# Editing a minibinder against a Corynebacterium TIR domain

A tryptophan with a histidine beside it and another a turn away marks the helical surface at the centre of this site. The target is a TIR domain-containing protein from Corynebacterium sp., and the binder is a helical miniprotein of 63 residues.

Target sequence: MTTTAYYSFHHKNDDHRVRLVHEIDTVTGQPLLEKQEWDRVKAGGNRAVKEWVDEKMSASDVVIVLVGGESAGRHWVGHEIEQAWEDGIPLLGVRIHGLAGAEGEVGEEGEDPFGRVDGVHGVPLFDPTQRDEHGEIDSAATLATLRERLPEWAGQGVIGA

Starting binder: MRIRYTEEELRIILNALSDLVEENPEAKKDPRVWNLALAVLRQTKDFDLFDAASAFFDKYYPQ

This is the structural model for those sequences.
Amino acid sequence: MTTTAYYSFHHKNDDHRVRLVHEIDTVTGQPLLEKQEWDRVKAGGNRAVKEWVDEKMSASDVVIVLVGGESAGRHWVGHEIEQAWEDGIPLLGVRIHGLAGAEGEVGEEGEDPFGRVDGVHGVPLFDPTQRDEHGEIDSAATLATLRERLPEWAGQGVIGA
Amino acid sequence: MRIRYTEEELRIILNALSDLVEENPEAKKDPRVWNLALAVLRQTKDFDLFDAASAFFDKYYPQ
């Protein structure tokens, strides 16, 4: 059985890392929109944006927040967290800063985005980050760990009370 | 668990937050400011207010 997930993420900062996650075929993510396509949805006004998000979340088994360095400050991530919580959709987080960005660079570990949203509590935040013997992030090992563990983690989301 | 506001209350909240942060830029560091603005964005069914809340975030939390 393939879990369907809605991935919540910072579009500008984490685009490449999110594509790596989306390629993991044991969990089916929502279609990833290019910036131009997302801008077209936004051009339909805030109703169109809310309807798109509502549609994709309601079709998903779980909401997974993909946490990069600045995800916790992004209000759309906060909106999606609160919606999942209030709509009773299982919710969890996965840190992605250890995945390679477009230039091969690792990101910074960000704040826990769930602690930022009032009333949300007890949400697991999994971290696939692997380090070599020198303490440096190993992005290839991080991705391998994420690929192995993501289907298991996707089943451990918490439902809002 | 989350307090539900009326549309009138949501408009008052956003206007008050805008005034507060404009006059006191350090106020945006208070997590209550961010969470009240998020409540406006999440709870309003008024598209003009939704747009205003989104603009508030873009102006004061541009990341």
């Amino acid at each position: 059985m393939t879990t369907t997930a809605y991935y919540s993420f910072h579009h500008k900062n984490d685009d490449h890392r999110v594509r790596l996650v989306h390629e993991i075929d044991t969990v089916t993510g929502q279609p990833l929109l290019e910036k131009q396509e997302w801008d077209r949805v936004k051009a339909g006004g805030n109703r169109a944006v809310k309807e798109w998000v509502d549609e994709k979340m309601s079709a998903s088994d779980v909401v997974i927040v993909l946490v990069g360095g600045e995800s916790a400050g992004r209000h759309w991530v906060g909106h999606e967290i609160e919606q999942a919580w209030e709509d009773g959709i299982p919710l969890l987080g996965v840190r992605i800063h250890g995945l390679a960005g477009a230039e091969g660079e690792v990101g910074e570990e960000g704040e826990d985005p769930f602690g930022r949203v009032d009333g949300v509590h007890g949400v697991p935040l999994f971290d696939p980050t692997q380090r070599d013997e020198h303490g440096e992030i190993d992005s290839a090992a991080t991705l391998a760990t994420l690929r192995e563990r993501l289907p298991e983690w996707a089943g451990q989301g918490v439902i809002g009370a | 668990m989350r307090i539900r506001y009326t549309e009138e209350e949501l408009r008052i909240i956003l206007n008050a937050l805008s005034d507060l942060v404009e006059e006191n830029p350090e106020a945006k560091k208070d997590p209550r400011v961010w969470n009240l603005a998020l409540a406006v964005l999440r709870q309003t069914k008024d598209f003009d207010l939704f747009d205003a809340a989104s603009a508030f975030f873009d102006k004061y939390y541009p990341q």

The tryptophan is the target's W76, and the histidines are H75 and H79. Acidic E82 and E86 lie farther along that helix, while a separate helix presents N46, R47 and K50. The binder approaches mainly through its third and fourth helices. All structures and binding effects described here come from calculation, not experiment. Each mutant is made from, and compared with, the best design so far, which we call the incumbent.

## 1. R2K and N35R

The binder's R2, in the N-terminal loop, forms a salt bridge with target E82. N35, on helix 3, hydrogen bonds to target D118 and the backbone of R116 and D118. With both edited, predicted affinity is essentially unchanged, and the starting design stays.

K2 pairs with E82 and E86, and binder R42 picks up E82. R35 gives up D118 and bonds to the backbone of G115 and R116. Gains and losses may simply cancel.

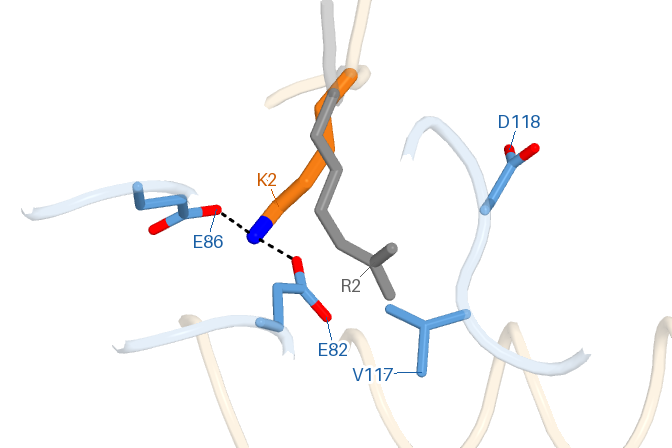
R2K beside target E82, E86, V117 and D118, with the old side chain gray, the new one orange and the target's residues blue. Here and below, any dashes link polar atoms that lie close in one sampled model; only those that persist from model to model count as bonds in the text.

## 2. P31K

P31, on the binder's helix 3, makes no lasting contact with the target. The lysine mutant is predicted to bind better and becomes the incumbent.

K31 reaches target E111, an acidic loop residue, and forms a salt bridge. That new pairing probably accounts for the gain, which comes even though binder L38 loses contact with target H79.

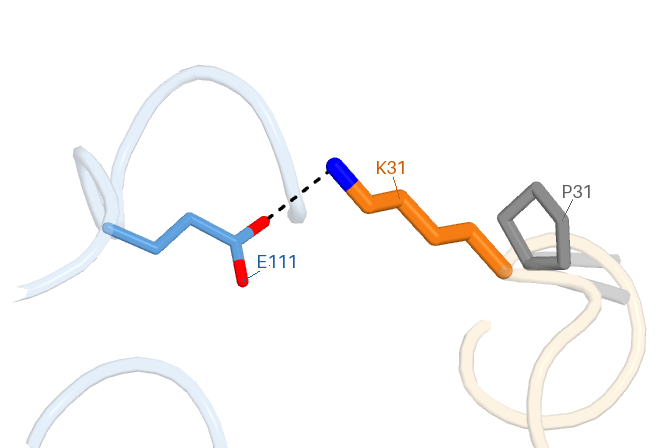
P31K with target E111.

## 3. R2K

Here R2K is made alone, at the binder arginine that lies against target E82 and pairs with its charge. Predicted affinity holds level, and the edit is not kept.

Lysine preserves both the packing and the salt bridge, though binder L38 slips off target V117. Either positive side chain seems to serve.

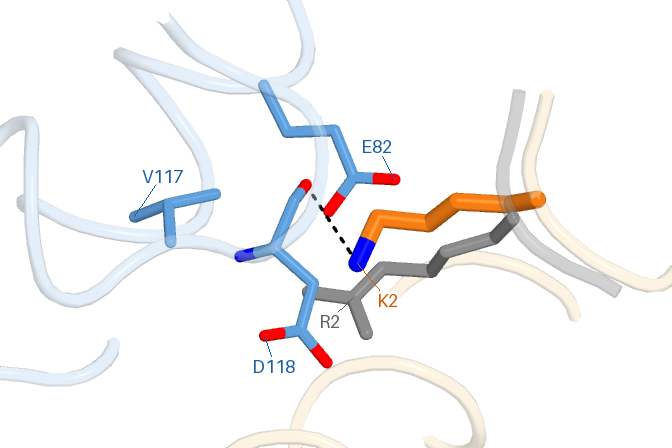
R2K with target E82, V117 and D118.

## 4. L41F and F47D

In the incumbent, L41 on helix 3 touches target H75, and F47 on helix 4 rests against target R47. Editing both gives a large increase in predicted affinity, and both edits are carried forward.

F41 spreads across target H75, W76 and H79, while D47 forms a salt bridge with R47. Nearby, binder W34 gains G78, L38 trades V117 for H79, and R42 bonds to the H79 backbone. A ring among aromatic residues and an acid facing an arginine both make chemical sense, but this mutant cannot divide the credit.

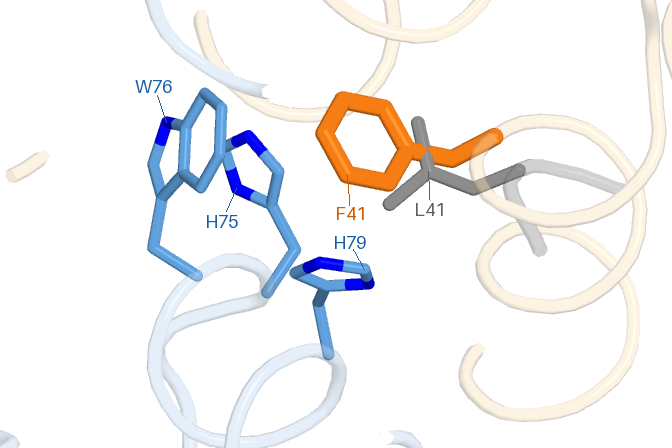
L41F with target H75, W76 and H79.

## 5. F41I

Isoleucine replaces the binder phenylalanine that spans target H75, W76 and H79. This mutant is predicted to bind far more weakly and is dropped.

I41 reaches only H75. Binder W34 also loses G78, and R42 loses its bond to the H79 backbone. Hydrophobicity alone is apparently insufficient, since a short, branched side chain cannot cover what the flat ring covers.

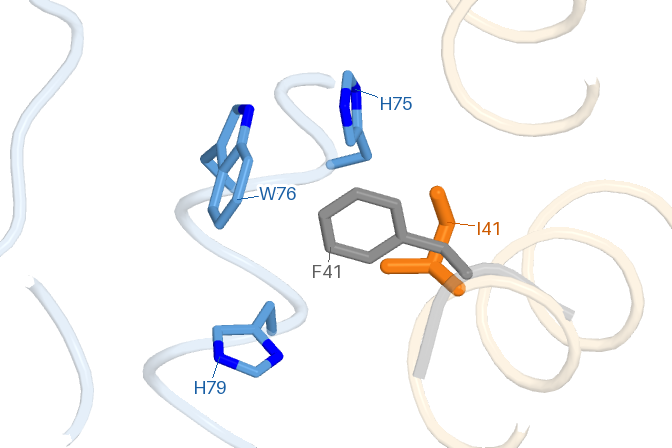
F41I with target H75, W76 and H79.

## 6. W34Y

The binder's W34, on helix 3, lies against target G73, G78, R116 and V117 and hydrogen bonds to the G73 backbone. With tyrosine there, predicted affinity decreases, so tryptophan stays.

Y34 bonds to the R74 backbone and keeps only R116 as a packing partner. Binder K31 swaps E111 for the G115 backbone, L38 leaves H79, and S54 gains a bond to H75. Glycines leave room for a large ring, and tyrosine probably fills too little of it.

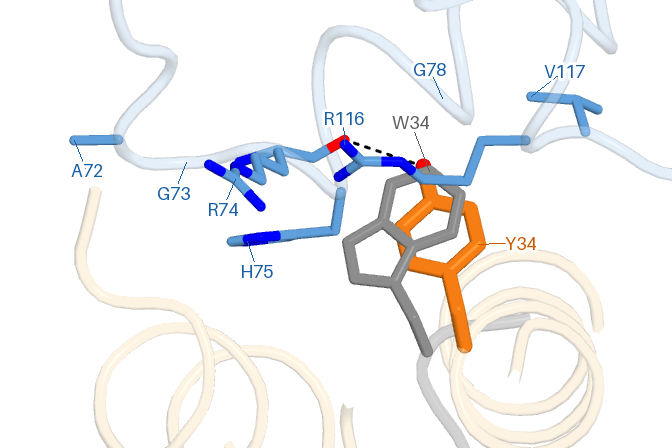
W34Y with target A72, G73, R74, H75, G78, R116 and V117.

## 7. W34F

Phenylalanine now takes the place of the same tryptophan, between the target's glycines and R116 and V117. It is predicted to bind worse than the incumbent and is set aside.

F34 touches G73 and R116 but misses G78 and V117, and it has no donor for the backbone bond. The binder's other contacts shift as they do with tyrosine. Together these mutants suggest that both the breadth of the indole and its NH are useful.

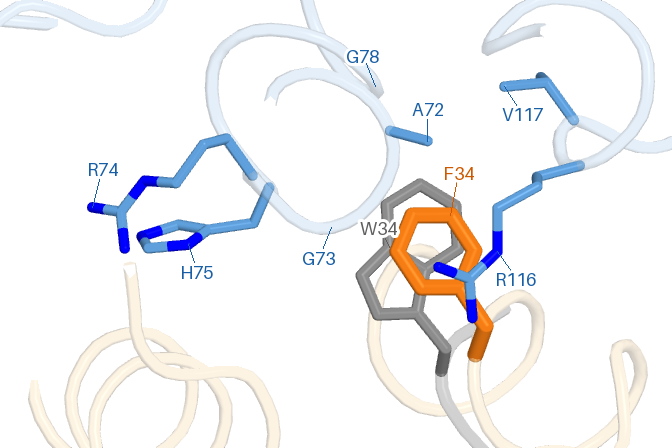
W34F with target A72, G73, R74, H75, G78, R116 and V117.

## 8. F41R

This edit puts a long, charged side chain where the binder's F41 meets target H75, W76 and H79. Predicted affinity decreases sharply, and F41 is retained.

R41 hydrogen bonds to H75 and touches W76 but leaves H79. Although binder W34 gains H75, R42 loses its hydrogen bonds to H79 and K31 loses E111. Like isoleucine, arginine seems unable to reproduce the ring's fit.

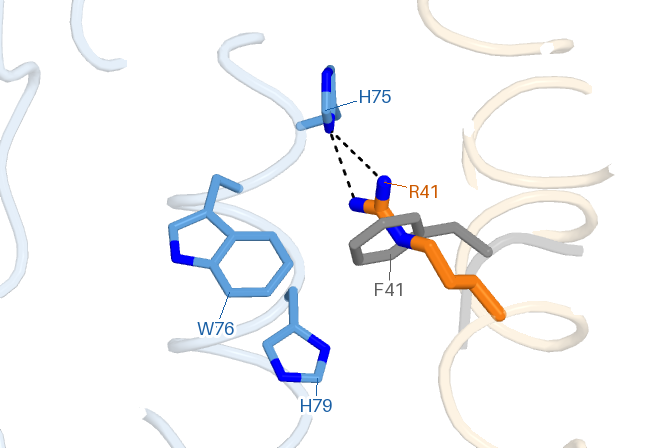
F41R with target H75, W76 and H79.

## 9. F50E

F50, on the binder's helix 4, sits against target N46, R47 and K50. The glutamate mutant is predicted to bind more tightly and takes over as incumbent.

E50 stays against N46 and K50, adding a salt bridge to K50 and a hydrogen bond to the R47 backbone. Binder F41 now reaches N46 and K50 as well, while L38 loses H79. This polar, positive patch probably prefers a carboxylate, which answers its charge and accepts hydrogen bonds.

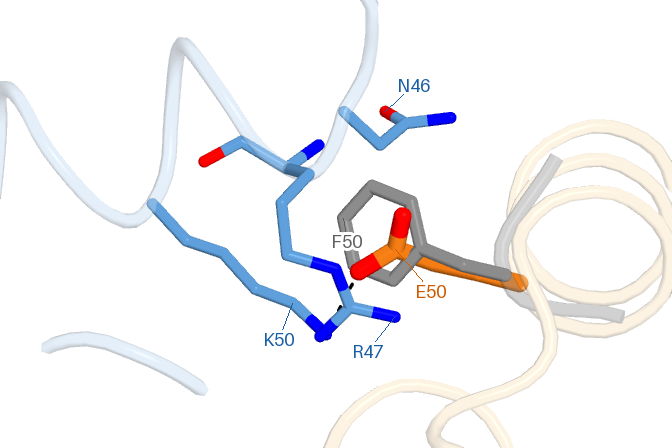
F50E with target N46, R47 and K50.

## 10. D47H

The binder's D47, salt-bridged to target R47, becomes histidine. The mutant is predicted to bind about as well, so aspartate stays.

H47 only grazes the arginine. Losing the salt bridge at no clear cost suggests that it contributes little, at least with E50 present.

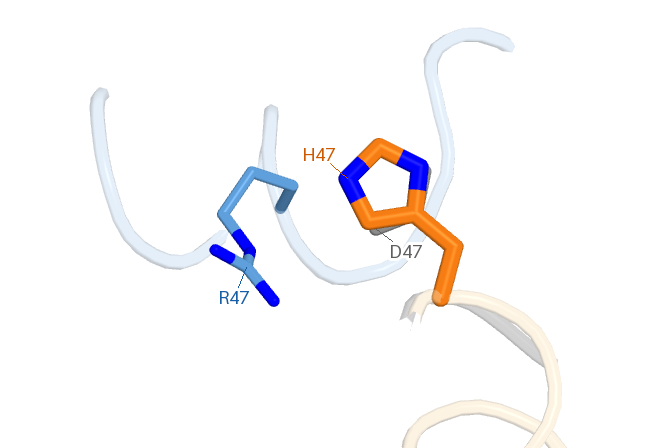
D47H with target R47.

## 11. R42N

R42, on the binder's helix 3, lies along target H79 and E82. It hydrogen bonds to Q83 and to both the side chain and backbone of H79, and forms salt bridges with E82 and E86. With asparagine, the design is predicted to bind more weakly, and the edit is discarded.

N42 still bonds to H79 and E82, but Q83 and the salt bridges are lost, as is binder S54's bond to H75. A short, neutral amide seems to replace only part of the arginine's network.

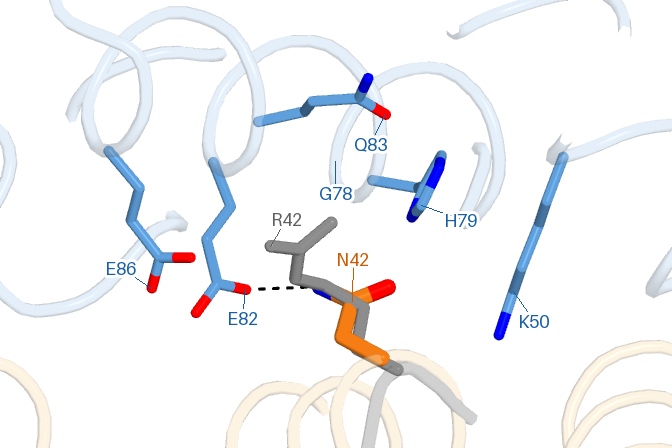
R42N with target K50, G78, H79, E82, Q83 and E86.

## 12. K31R and L38Q

Both edits fall on the binder's helix 3. K31 pairs with target E111 and touches R116, while L38 rests on H75 and G78. Predicted affinity decreases, and neither edit is kept.

R31 stays beside R116 but exchanges E111 for the G115 backbone. Q38 trades the leucine's packing for a hydrogen bond to the H75 backbone, and binder S54 loses H75. The missing salt bridge, the missing nonpolar contact or both could be responsible.

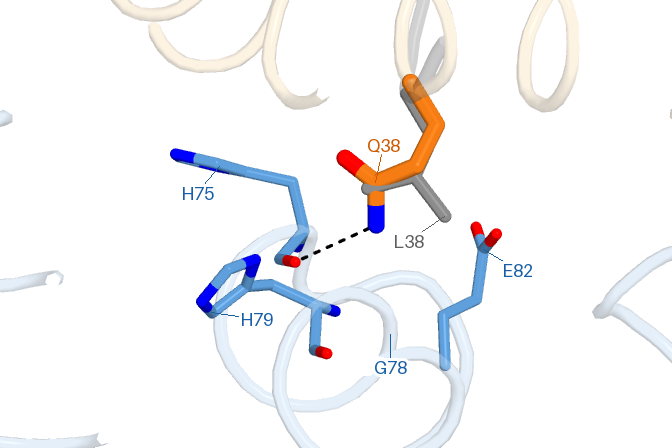
L38Q with target H75, G78, H79 and E82.

## 13. F41I and F57L

The binder's F41 now touches target N46, K50, H75, W76 and H79, and F57 on helix 4 leans on H75. With both rings made aliphatic, the mutant is predicted to bind far worse, and the incumbent stands.

The model cannot place this binder reliably, so there are no new contacts to read. F41I was costly alone and may be explanation enough, leaving the effect of F57L unknown.

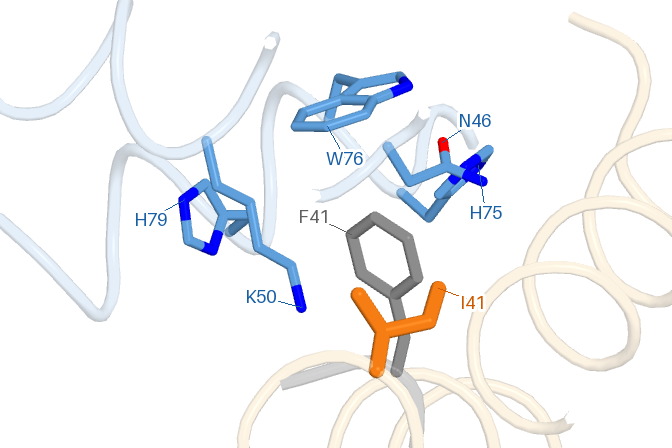
F41I, with the mutant laid onto the earlier design's pose, beside target N46, K50, H75, W76 and H79.

## 14. R42S

Serine replaces the binder arginine that links target H79, E82, Q83 and E86. Predicted affinity falls steeply, so R42 remains.

S42 has none of those partners and merely brushes the target's K42. Binder W34 loses V117, N35 loses the D118 backbone, and S54 loses H75. Serine is presumably too short to sustain the network, and the binder appears to shift without it.

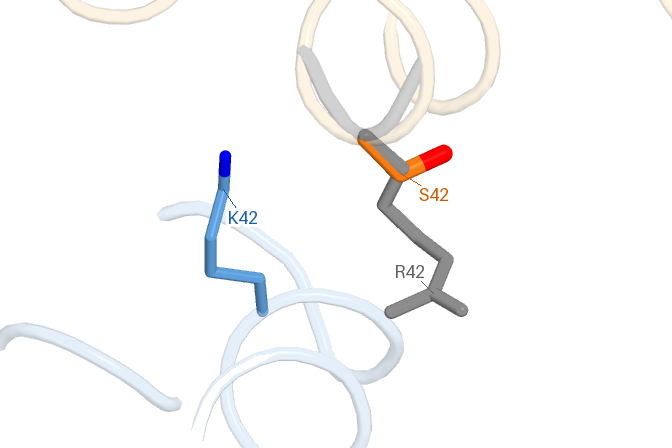
R42S, with the old binder laid onto the new pose, beside target K42.

## 15. D58Y

D58, on the binder's helix 4, makes only glancing contact with target R74 and H75. The tyrosine mutant is predicted to bind much more weakly and is dropped.

No dependable pose emerges, and the old contacts do not explain so large an effect. Added bulk or the loss of negative charge near R74 are both possibilities.

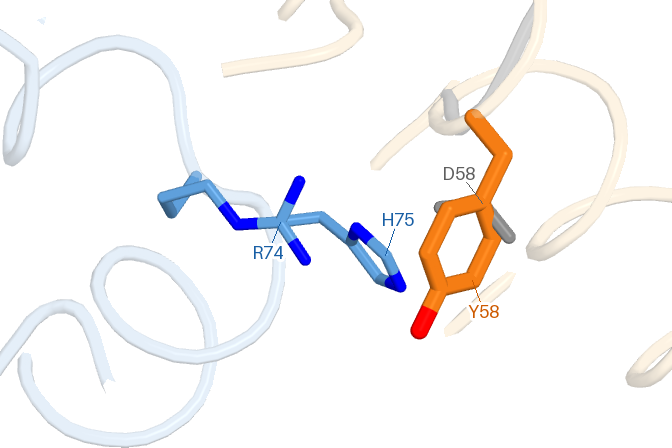
D58Y, with the mutant laid onto the earlier design's pose, beside target R74 and H75.

## 16. F57W

This edit enlarges the binder ring that leans on target H75. The result is a large decrease in predicted affinity, and phenylalanine is kept.

W57 still touches H75, so the contacts give no explanation. The larger indole may fit poorly between the two proteins.

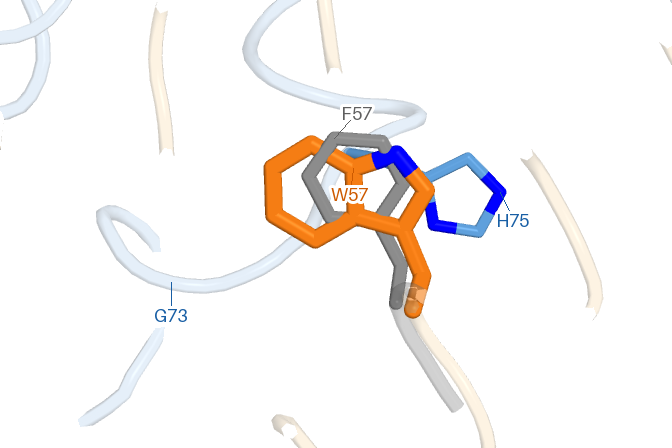
F57W with target G73 and H75.

## 17. F41L

The binder's original leucine returns in place of the ring that bridges target N46 and K50 to H75, W76 and H79. The mutant is predicted to bind far worse, and F41 stays.

The model finds no trustworthy placement for it. Because this reversion is made alone, it shows that the incumbent's predicted affinity depends heavily on F41. It also suggests that L41F supplied much of the gain in mutant 4.

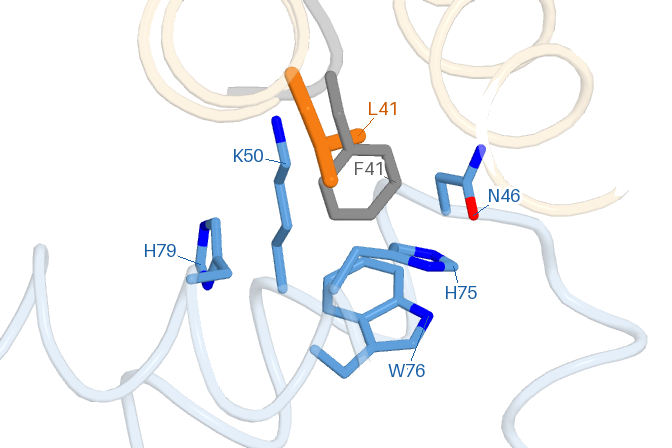
F41L, with target N46, K50, H75, W76 and H79.

## 18. K45M

K45, in the loop between the binder's helices 3 and 4, hydrogen bonds to target R47 through its backbone. Methionine leaves predicted affinity much as it was and is not adopted.

M45 makes no persistent contact with the target. Neither the backbone bond nor the lysine's charge seems to matter much.

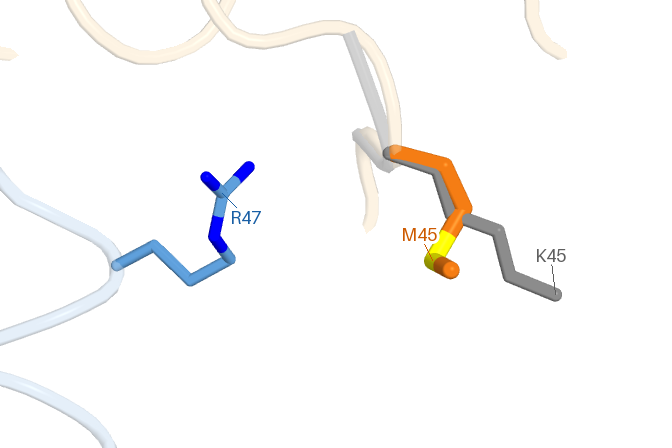
K45M with target R47.

## 19. R42K

Lysine keeps the positive charge of the binder's R42, which engages target H79, E82, Q83 and E86. The mutant is predicted to bind far more weakly, and the incumbent is unchanged.

K42 retains packing, the Q83 bond and the E86 salt bridge. It loses the E82 salt bridge and the hydrogen bonds to H79, and binder S54 loses H75. Arginine's planar guanidinium can probably serve more partners at once than a single amine can. Asparagine, which keeps a bond to H79, suffers less than lysine or serine, hinting that this bond matters alongside charge.

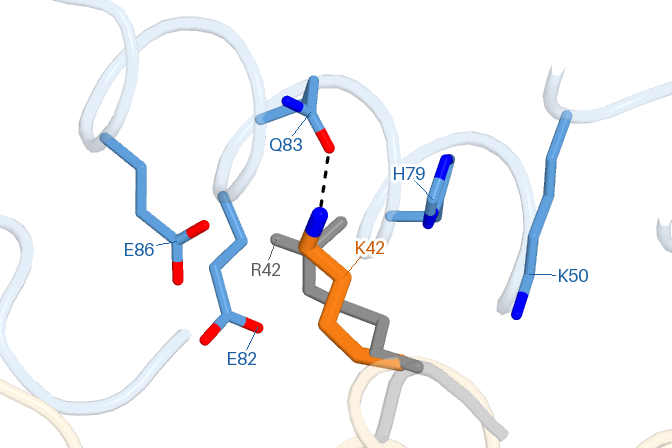
R42K with target K50, H79, E82, Q83 and E86.

## What this target wants from a binder

The best design is mutant 9, which carries P31K, L41F, F47D and F50E. It is predicted to bind far better than the starting design, with a confidently modelled interface.

Final binder: MRIRYTEEELRIILNALSDLVEENPEAKKDKRVWNLALAVFRQTKDDDLEDAASAFFDKYYPQ

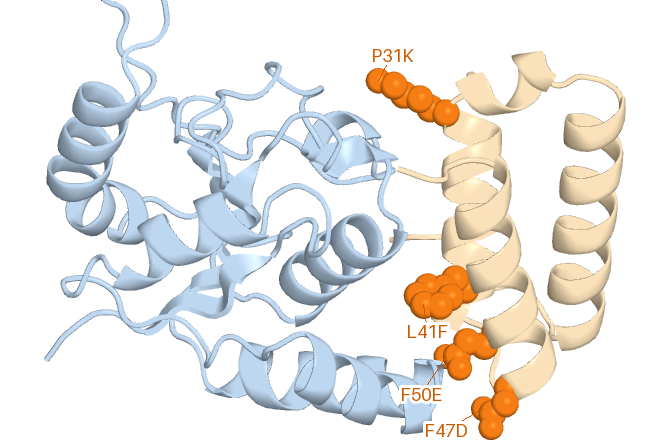
The whole final complex, with the target pale blue, the binder pale orange and the side chains that differ from the start as orange spheres.

The predictions favor an interface carried by three residues on the binder's helix 3. Position 41 wants phenylalanine against target H75, W76 and H79. Position 42 wants arginine to tie H79 to E82, Q83 and E86. Position 34 wants tryptophan to cover G73, G78, R116 and V117 and bond to the G73 backbone.

Around that core, they favor complementary charge, with binder K31 facing target E111 and binder E50 facing target K50. Binder positions 2, 45 and 47 tolerate the alternatives tried, so a modelled salt bridge or hydrogen bond need not be an important one. L38 is worth keeping, though it was never edited alone.

The predictions argue against leucine, isoleucine or arginine at binder position 41, smaller rings at 34, and asparagine, serine or even lysine at 42. They also disfavor extra bulk near target R74 and H75, whether tryptophan at binder position 57 or tyrosine at 58.